# Variants of an antibody Fv against a DUF7508 protein

The target is a DUF7508 domain-containing protein from a Chloroflexota bacterium. Its site consists mainly of helices and loops, where aromatic and aliphatic side chains lie among arginines and acidic residues.

Target sequence: MPIRKPWIQPSEDSIRAIPAVVGVYEIADAEGNLLYIGQAGGREPFGLRTRIALHFGGADPNSVLRERAAQFRWEANQQYTTKRLEMLMQFQRDEGLEWPPAHTAGDWRDTPQLGRLRRSESTRRSSG

Starting Fv: VH: EVQLVQSGAEVKKPGESLKISCKGSGYSHFLNLIGWVRQMPGKGLEWMGLIELDDSLTEYSPSFQGQVTISADKSITTAYLQWSSLKASDTAMYYCARPMFRGAEDSGSWGQGTLVTVSS VL: DIVMTQTPLSSPVTLGQPASISCRSSQSLLGDDGFTLLSWLQQRPGQPPRLLIYEASNRKSGVPDRFSGSGAGTDFTLKISRVEAEDVGVYYCMQNYDSNYTFGGGTKVEIK

Predicted starting complex, target first:
Amino acid sequence: MPIRKPWIQPSEDSIRAIPAVVGVYEIADAEGNLLYIGQAGGREPFGLRTRIALHFGGADPNSVLRERAAQFRWEANQQYTTKRLEMLMQFQRDEGLEWPPAHTAGDWRDTPQLGRLRRSESTRRSSG
Amino acid sequence: EVQLVQSGAEVKKPGESLKISCKGSGYSHFLNLIGWVRQMPGKGLEWMGLIELDDSLTEYSPSFQGQVTISADKSITTAYLQWSSLKASDTAMYYCARPMFRGAEDSGSWGQGTLVTVSS
Amino acid sequence: DIVMTQTPLSSPVTLGQPASISCRSSQSLLGDDGFTLLSWLQQRPGQPPRLLIYEASNRKSGVPDRFSGSGAGTDFTLKISRVEAEDVGVYYCMQNYDSNYTFGGGTKVEIK
């Protein structure tokens, strides 16, 4: 199920507005074509904010994201692992079993086995 | 180029308060994070926690939760590490550092260190 | 916490000879984005740590090519192909797989 929210343009203000929580996100090009379906769990410092910000800083090692990332949107979700798998399965249903382009860019491989949804792993607490 | 400049060495007595600083410059526009690391005399490195300077959101290592306070002043791009009541066991070198990010080109810089000596 | 175990504790080396430092993590450091989240730091006597290697095998800009990192999963190695006098110091592995960073215990490289 895609995130049913408007696309957000990256800026200092929009990145700062991302909550420091666990969840899922989508990255698109300027035309709204989906490039990547990602997640941020409790291992990520400040959750979604830090993970999403890295895709727009010009240093993303994923060449598709570095060259084409233009928009993002996110959903806070404690079941982020399950939700991301559902989003990838829906993308494959809609796109003829294809991955979003950044999932298979170069030597990069983020192609989890899709099938029955699994309960998410417990997330680490924010360390203090 | 990222630079982290720390406040000078401190000599204190047990029970005194202390606030040391780390001023950063040359950061990437989107990520304004500083972490703190302790190195006790003759020992290895210990992660204490980190702060996002723009909203002062902090994450502490479990070992340091409640032992120190990490804070920031965004207006001068400065992070702080502070104790309300120092102990002799707080004697150590304290470093600030940029956290490691994927793609590491502008991450992993370290300050010069602040030596804190606590003795009676 | 992810435990990082370094060996050896001390590595006395003749100038111009190689040194090899091992690091083992208590769990895989492979992130869900395909990055191996292991770094190597150098701390020369009296100096702050500095980043040498990130993502297991990538040299930081300005680090001499005699330093190389390798490994995957839980087992990692830092090699110095020809030790020079300025390489004396303590070397640490570090994981940034999660936000609670942990370090190996350090390996002292010294000239014998």

All structures and binding effects described here are computed, and none is measured. Binder residues carry the prefix H: (heavy chain) or L: (light chain), whereas target residues have none. Numbering is sequential along each chain and follows no antibody scheme. Each candidate is built on and compared with the working design, the best variant up to that point.

## H:F101L/L:D33E

In the starting Fv, H:F101 in CDR-H3 rests against L54, and L:D33 in CDR-L1 against W108. The candidate ranks better and becomes the working design. H:L101 meets T50, while L:E33 forms a salt bridge with R51 that replaces the one from L:D32. H:R102 gains contact with R51, and H:E59 loses its P45 contact and its hydrogen bond to the F46 backbone. This comparison alone cannot apportion the gain.

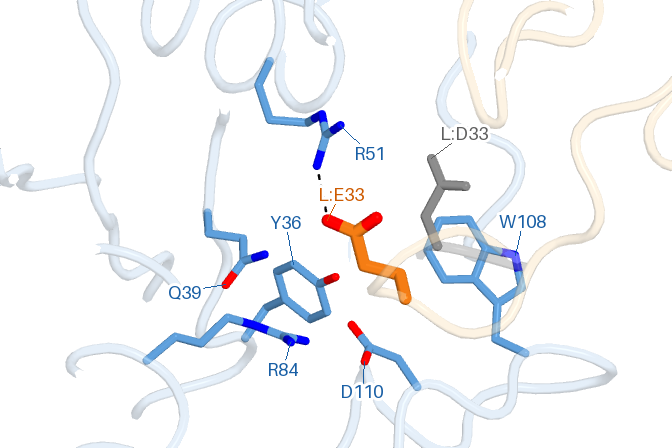
L:D33E, with the old side chain in gray, the new one in orange and target residues, including R51 and W108, in blue. The close-ups each come from a single predicted structure, whose polar contacts are dashed; the text goes by what most predictions agree on, which may be fewer bonds.

## L:E33D

This reversion shortens the glutamate that pairs with R51. It is predicted to be harmless but brings no gain, so L:E33 stays. The aspartate trades the salt bridge for packing and a hydrogen bond with W108. Because either acid serves, H:F101L probably accounts for the preceding improvement.

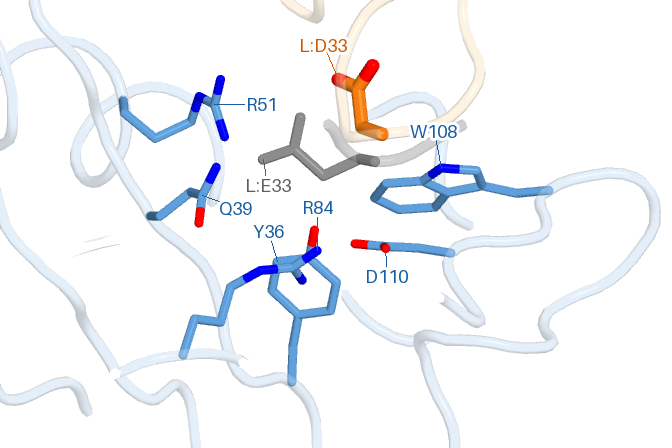
L:E33D beside Y36, R51, W108 and D110.

## H:G103R

H:G103 in CDR-H3 only grazes A59, D60 and P61. Arginine is predicted to boost binding and is carried forward. It lies against P61 and forms a salt bridge with D107, suggesting that a long, positive side chain exploits an acidic partner beyond the reach of glycine.

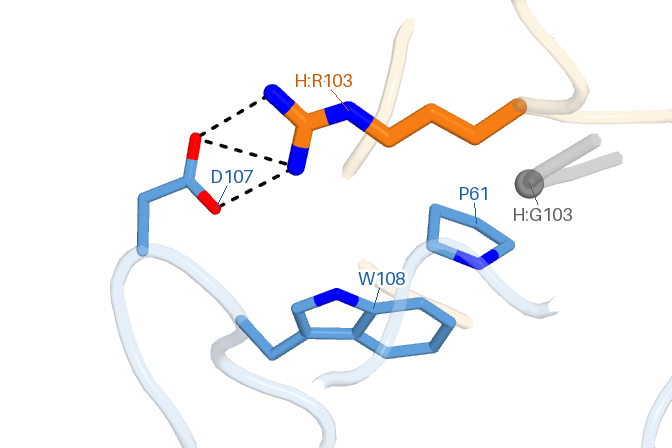
H:G103R with P61, D107 and W108.

## H:L57M

H:L57 in CDR-H2 is one of several residues around F46. The ranking is essentially unchanged, and leucine is retained. Methionine keeps the F46 contact and extends to A20, so one flexible nonpolar side chain apparently can stand in for another.

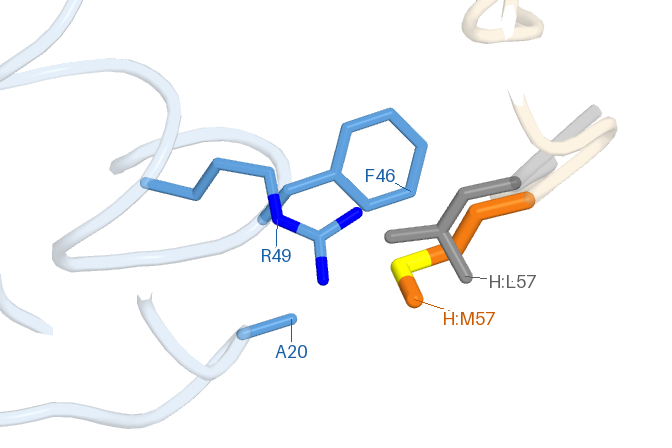
H:L57M near A20, F46 and R49.

## H:L31I/H:E59D

H:L31 in CDR-H1 contacts T50 and L54. In the current model, H:E59 in CDR-H2 touches P45 and F46 and hydrogen-bonds to the F46 backbone. The pair ranks level with the working design and is not adopted. Isoleucine meets R49, T50 and A53, aspartate keeps only its packing with F46, and H:L101 picks up L54. The hydrogen bond therefore seems dispensable, unless the rearranged packing compensates.

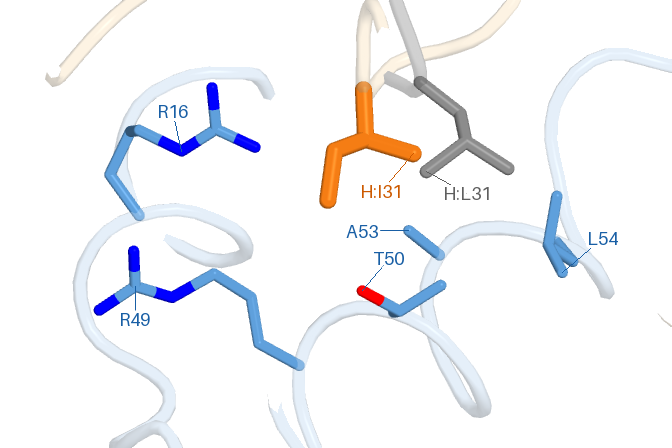
H:L31I alongside R49, T50, A53 and L54.

## H:F30Y/H:R103G

H:F30 in CDR-H1 sits among S11, E12, I15 and F56, while H:R103 engages P61 and D107. The combined effect is neutral in silico, leaving the working design in place. Tyrosine preserves the ring contacts, and a backbone hydrogen bond to R16 appears. Glycine gives up the D107 salt bridge, and L:D32 loses one with R43. Since arginine outranks glycine in the single comparison, tyrosine may be offsetting a loss.

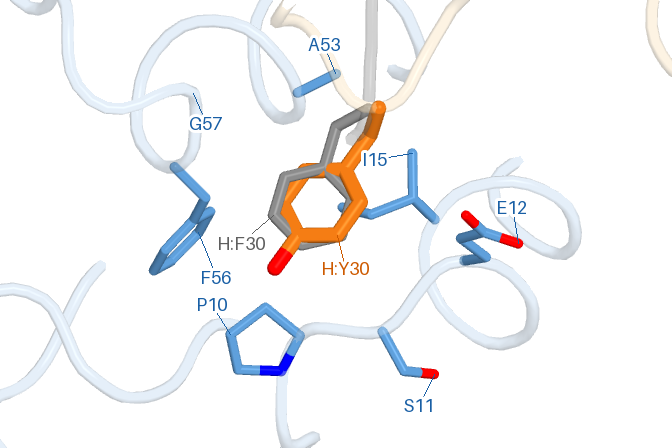
H:F30Y among S11, E12, I15 and F56.

## H:L50K

H:L50 in CDR-H2 lies against P45 and F46. Lysine is predicted to diminish binding sharply and is rejected. It touches the same residues, so the likely cost is the burial of a charge against nonpolar rings without an acidic partner.

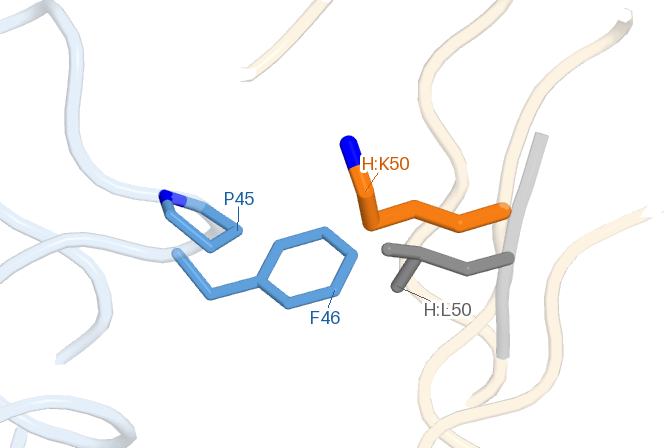
H:L50K facing P45 and F46.

## H:D106E/L:S99G

H:D106 in CDR-H3 has no persistent target contact. L:S99 in CDR-L3 touches P45 and shares a main-chain hydrogen bond with R43. The candidate ranks about the same, and neither change is kept. H:E106 remains unengaged, while glycine loses P45 but preserves the hydrogen bond, which needs no side chain. That may explain the tolerance.

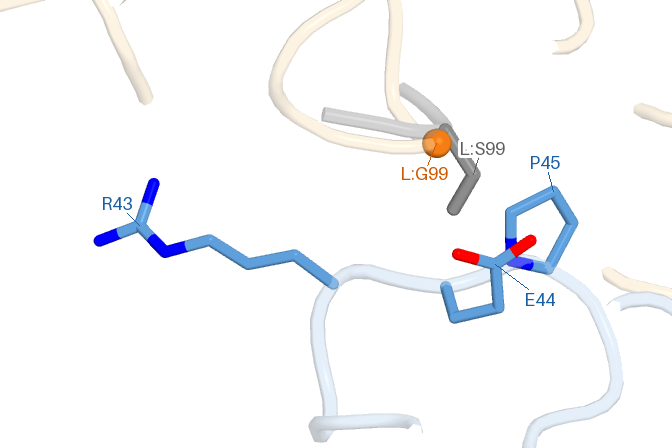
L:S99G next to R43, E44 and P45.

## H:H29Y/L:F35K

H:H29 in CDR-H1 makes marginal contact with E12, and L:F35 in CDR-L1 leans on W108. This candidate underperforms in silico and is set aside. Tyrosine stays peripheral. Lysine touches W108 and pairs with D107, while H:R102 loses its packing with R51. The new salt bridge may be a poor exchange for an aromatic ring beside tryptophan, although neither change is tested alone.

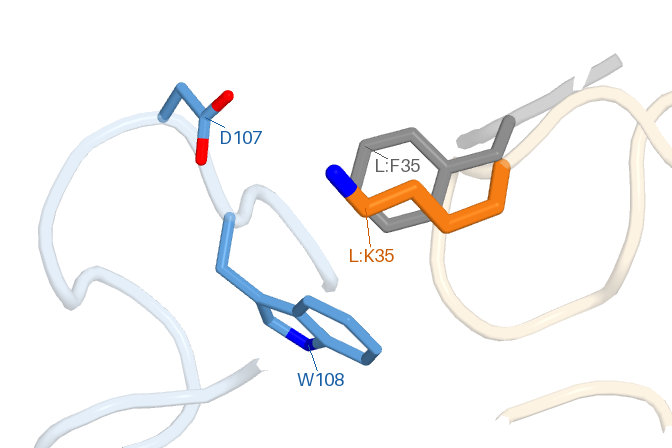
L:F35K with D107 and W108.

## H:R102Y/L:Y97E

H:R102 in CDR-H3 lies against R51 despite their like charges. L:Y97 in CDR-L3 contacts R43 through packing and a backbone hydrogen bond. No net effect is predicted, so the working design stands. H:Y102 meets L54, P61 and W108, and both L:E97 and L:E33 form salt bridges with R43. These gains may merely balance the lost contacts and the cost of removing water from charged groups.

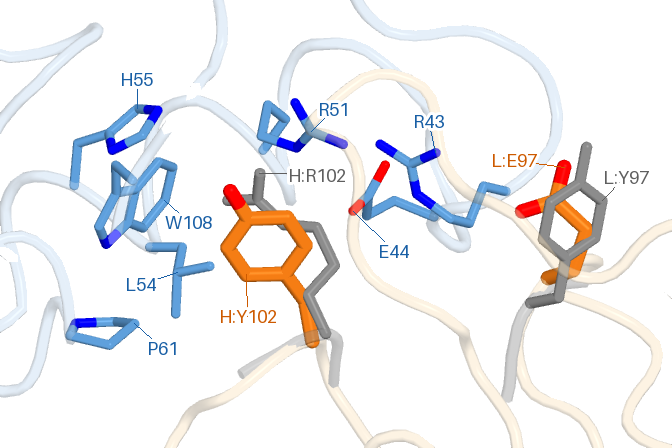
H:R102Y/L:Y97E amid R43, R51, L54, P61 and W108.

## H:R102Y

Here the arginine adjoining R51 is replaced on its own. Again the ranking holds steady, and the change is not retained. Tyrosine rests against W108. Removing the like-charge pairing brings no evident benefit, which suggests that any repulsion is modest or offset by arginine's packing.

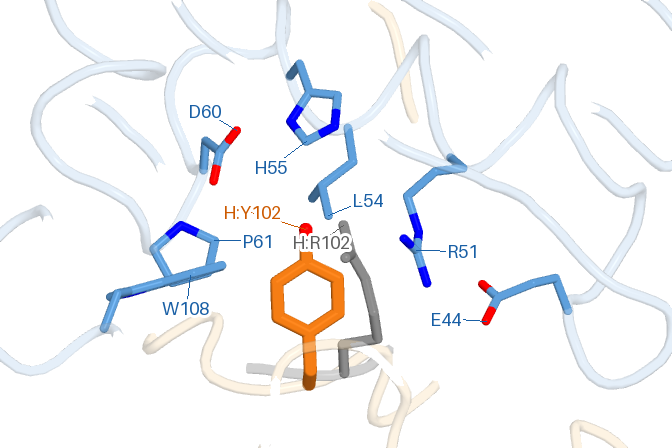
H:R102Y near R51, L54 and W108.

## H:L50F/H:L57V

Both CDR-H2 leucines touch F46, and H:L50 also touches P45. The candidate ranks far worse and is dropped. The replacements have the same partners, so the contacts do not explain the loss. Phenylalanine may crowd the site or the shorter valine may cover it poorly, but their effects cannot be separated.

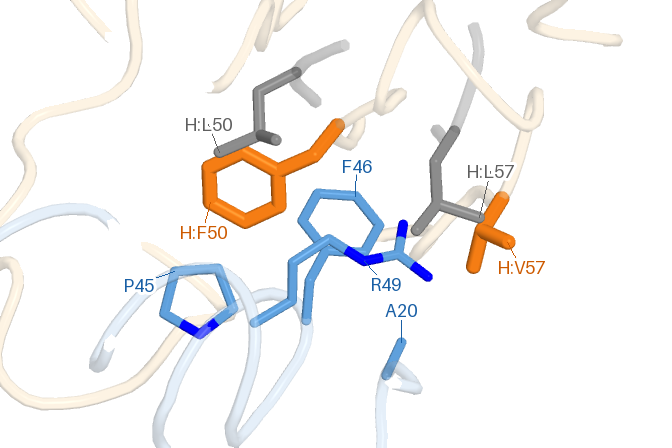
H:L50F/H:L57V around A20, P45, F46 and R49.

## H:H29D/H:R103M

H:H29 brushes E12, whereas H:R103 contacts P61 and pairs with D107. Together the changes are predicted to be harmful, and both are discarded. The binder shifts on the target, and neither new residue holds a stable contact. Loss of the salt bridge and placement of an acid near E12 are both plausible causes.

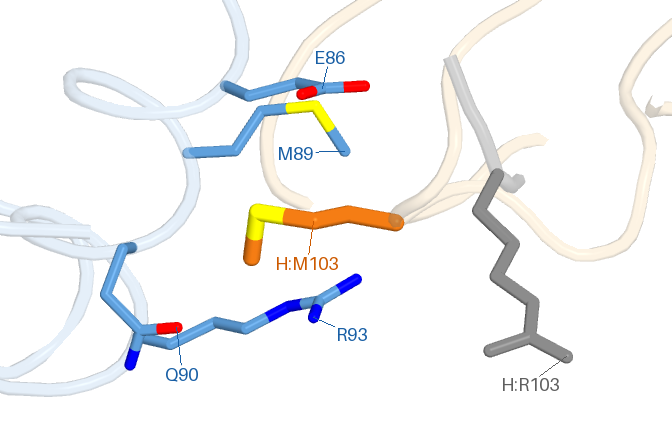
H:R103M, with the old binder overlaid on the new pose and E86, M89, Q90 and R93 shown.

## H:L57H

This change puts an imidazole ring in place of a leucine bordering F46. It ranks worse, so leucine remains. Histidine reaches A20 and F46, just as methionine does, which points to its polarity or rigid shape as the likely liability.

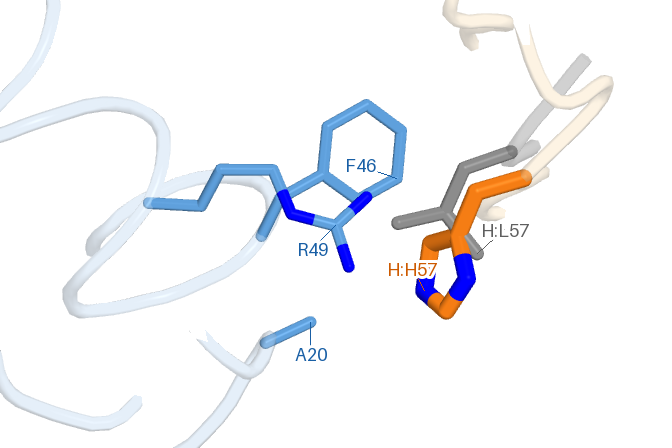
H:L57H beside A20, F46 and R49.

## H:F30Y

The ring that contacts S11, E12, I15 and F56 gains a hydroxyl, this time with H:R103 present. The candidate outperforms the working design in silico and replaces it. Tyrosine keeps those neighbors and adds P10 and G57. Elsewhere, H:S28 reaches G57, and H:R102 gains a hydrogen bond to H55 and a salt bridge with D60. Fuller coverage of this patch probably helps, consistent with tyrosine offsetting H:R103G earlier.

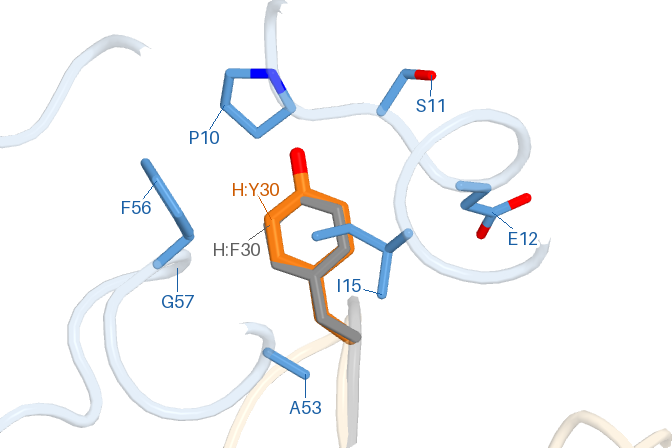
H:F30Y with P10, S11, E12, I15, F56 and G57.

## H:F30Y/H:F101L/H:G103R/L:D33E

With these changes, the best design of the series ranks far better than the starting Fv, and its interface is predicted with confidence.

Final Fv: VH: EVQLVQSGAEVKKPGESLKISCKGSGYSHYLNLIGWVRQMPGKGLEWMGLIELDDSLTEYSPSFQGQVTISADKSITTAYLQWSSLKASDTAMYYCARPMLRRAEDSGSWGQGTLVTVSS VL: DIVMTQTPLSSPVTLGQPASISCRSSQSLLGDEGFTLLSWLQQRPGQPPRLLIYEASNRKSGVPDRFSGSGAGTDFTLKISRVEAEDVGVYYCMQNYDSNYTFGGGTKVEIK

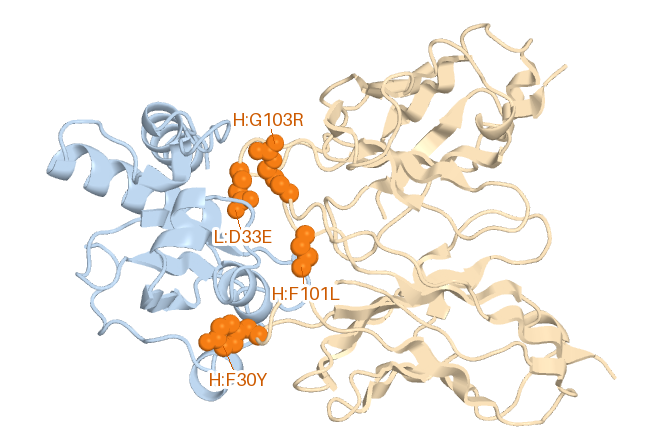
The final complex, with the target in pale blue, the binder in pale orange and side chains that differ from the start as orange spheres.

## What the predictions favor

The predictions favor a well-fitted nonpolar surface around P45 and F46, supplied by H:L33, H:L50, H:L57 and H:L101. Leucine is the best residue tried at H:50, leucine or methionine suits H:57, and leucine appears preferable to phenylalanine at H:101. Beyond this patch, they favor tyrosine at H:30 against P10, I15 and F56, and arginine at H:103 opposite D107. In the light chain, either acid serves at L:33, L:F35 meets W108, and the L:99 backbone holds R43.

The predictions argue against lysine at H:50, histidine at H:57 and the pairs H:L50F/H:L57V, H:H29Y/L:F35K and H:H29D/H:R103M. Additional salt bridges do not reliably improve the ranking. The largest predicted losses occur around F46 with the contact partners unchanged, suggesting that side-chain shape and polarity matter most there.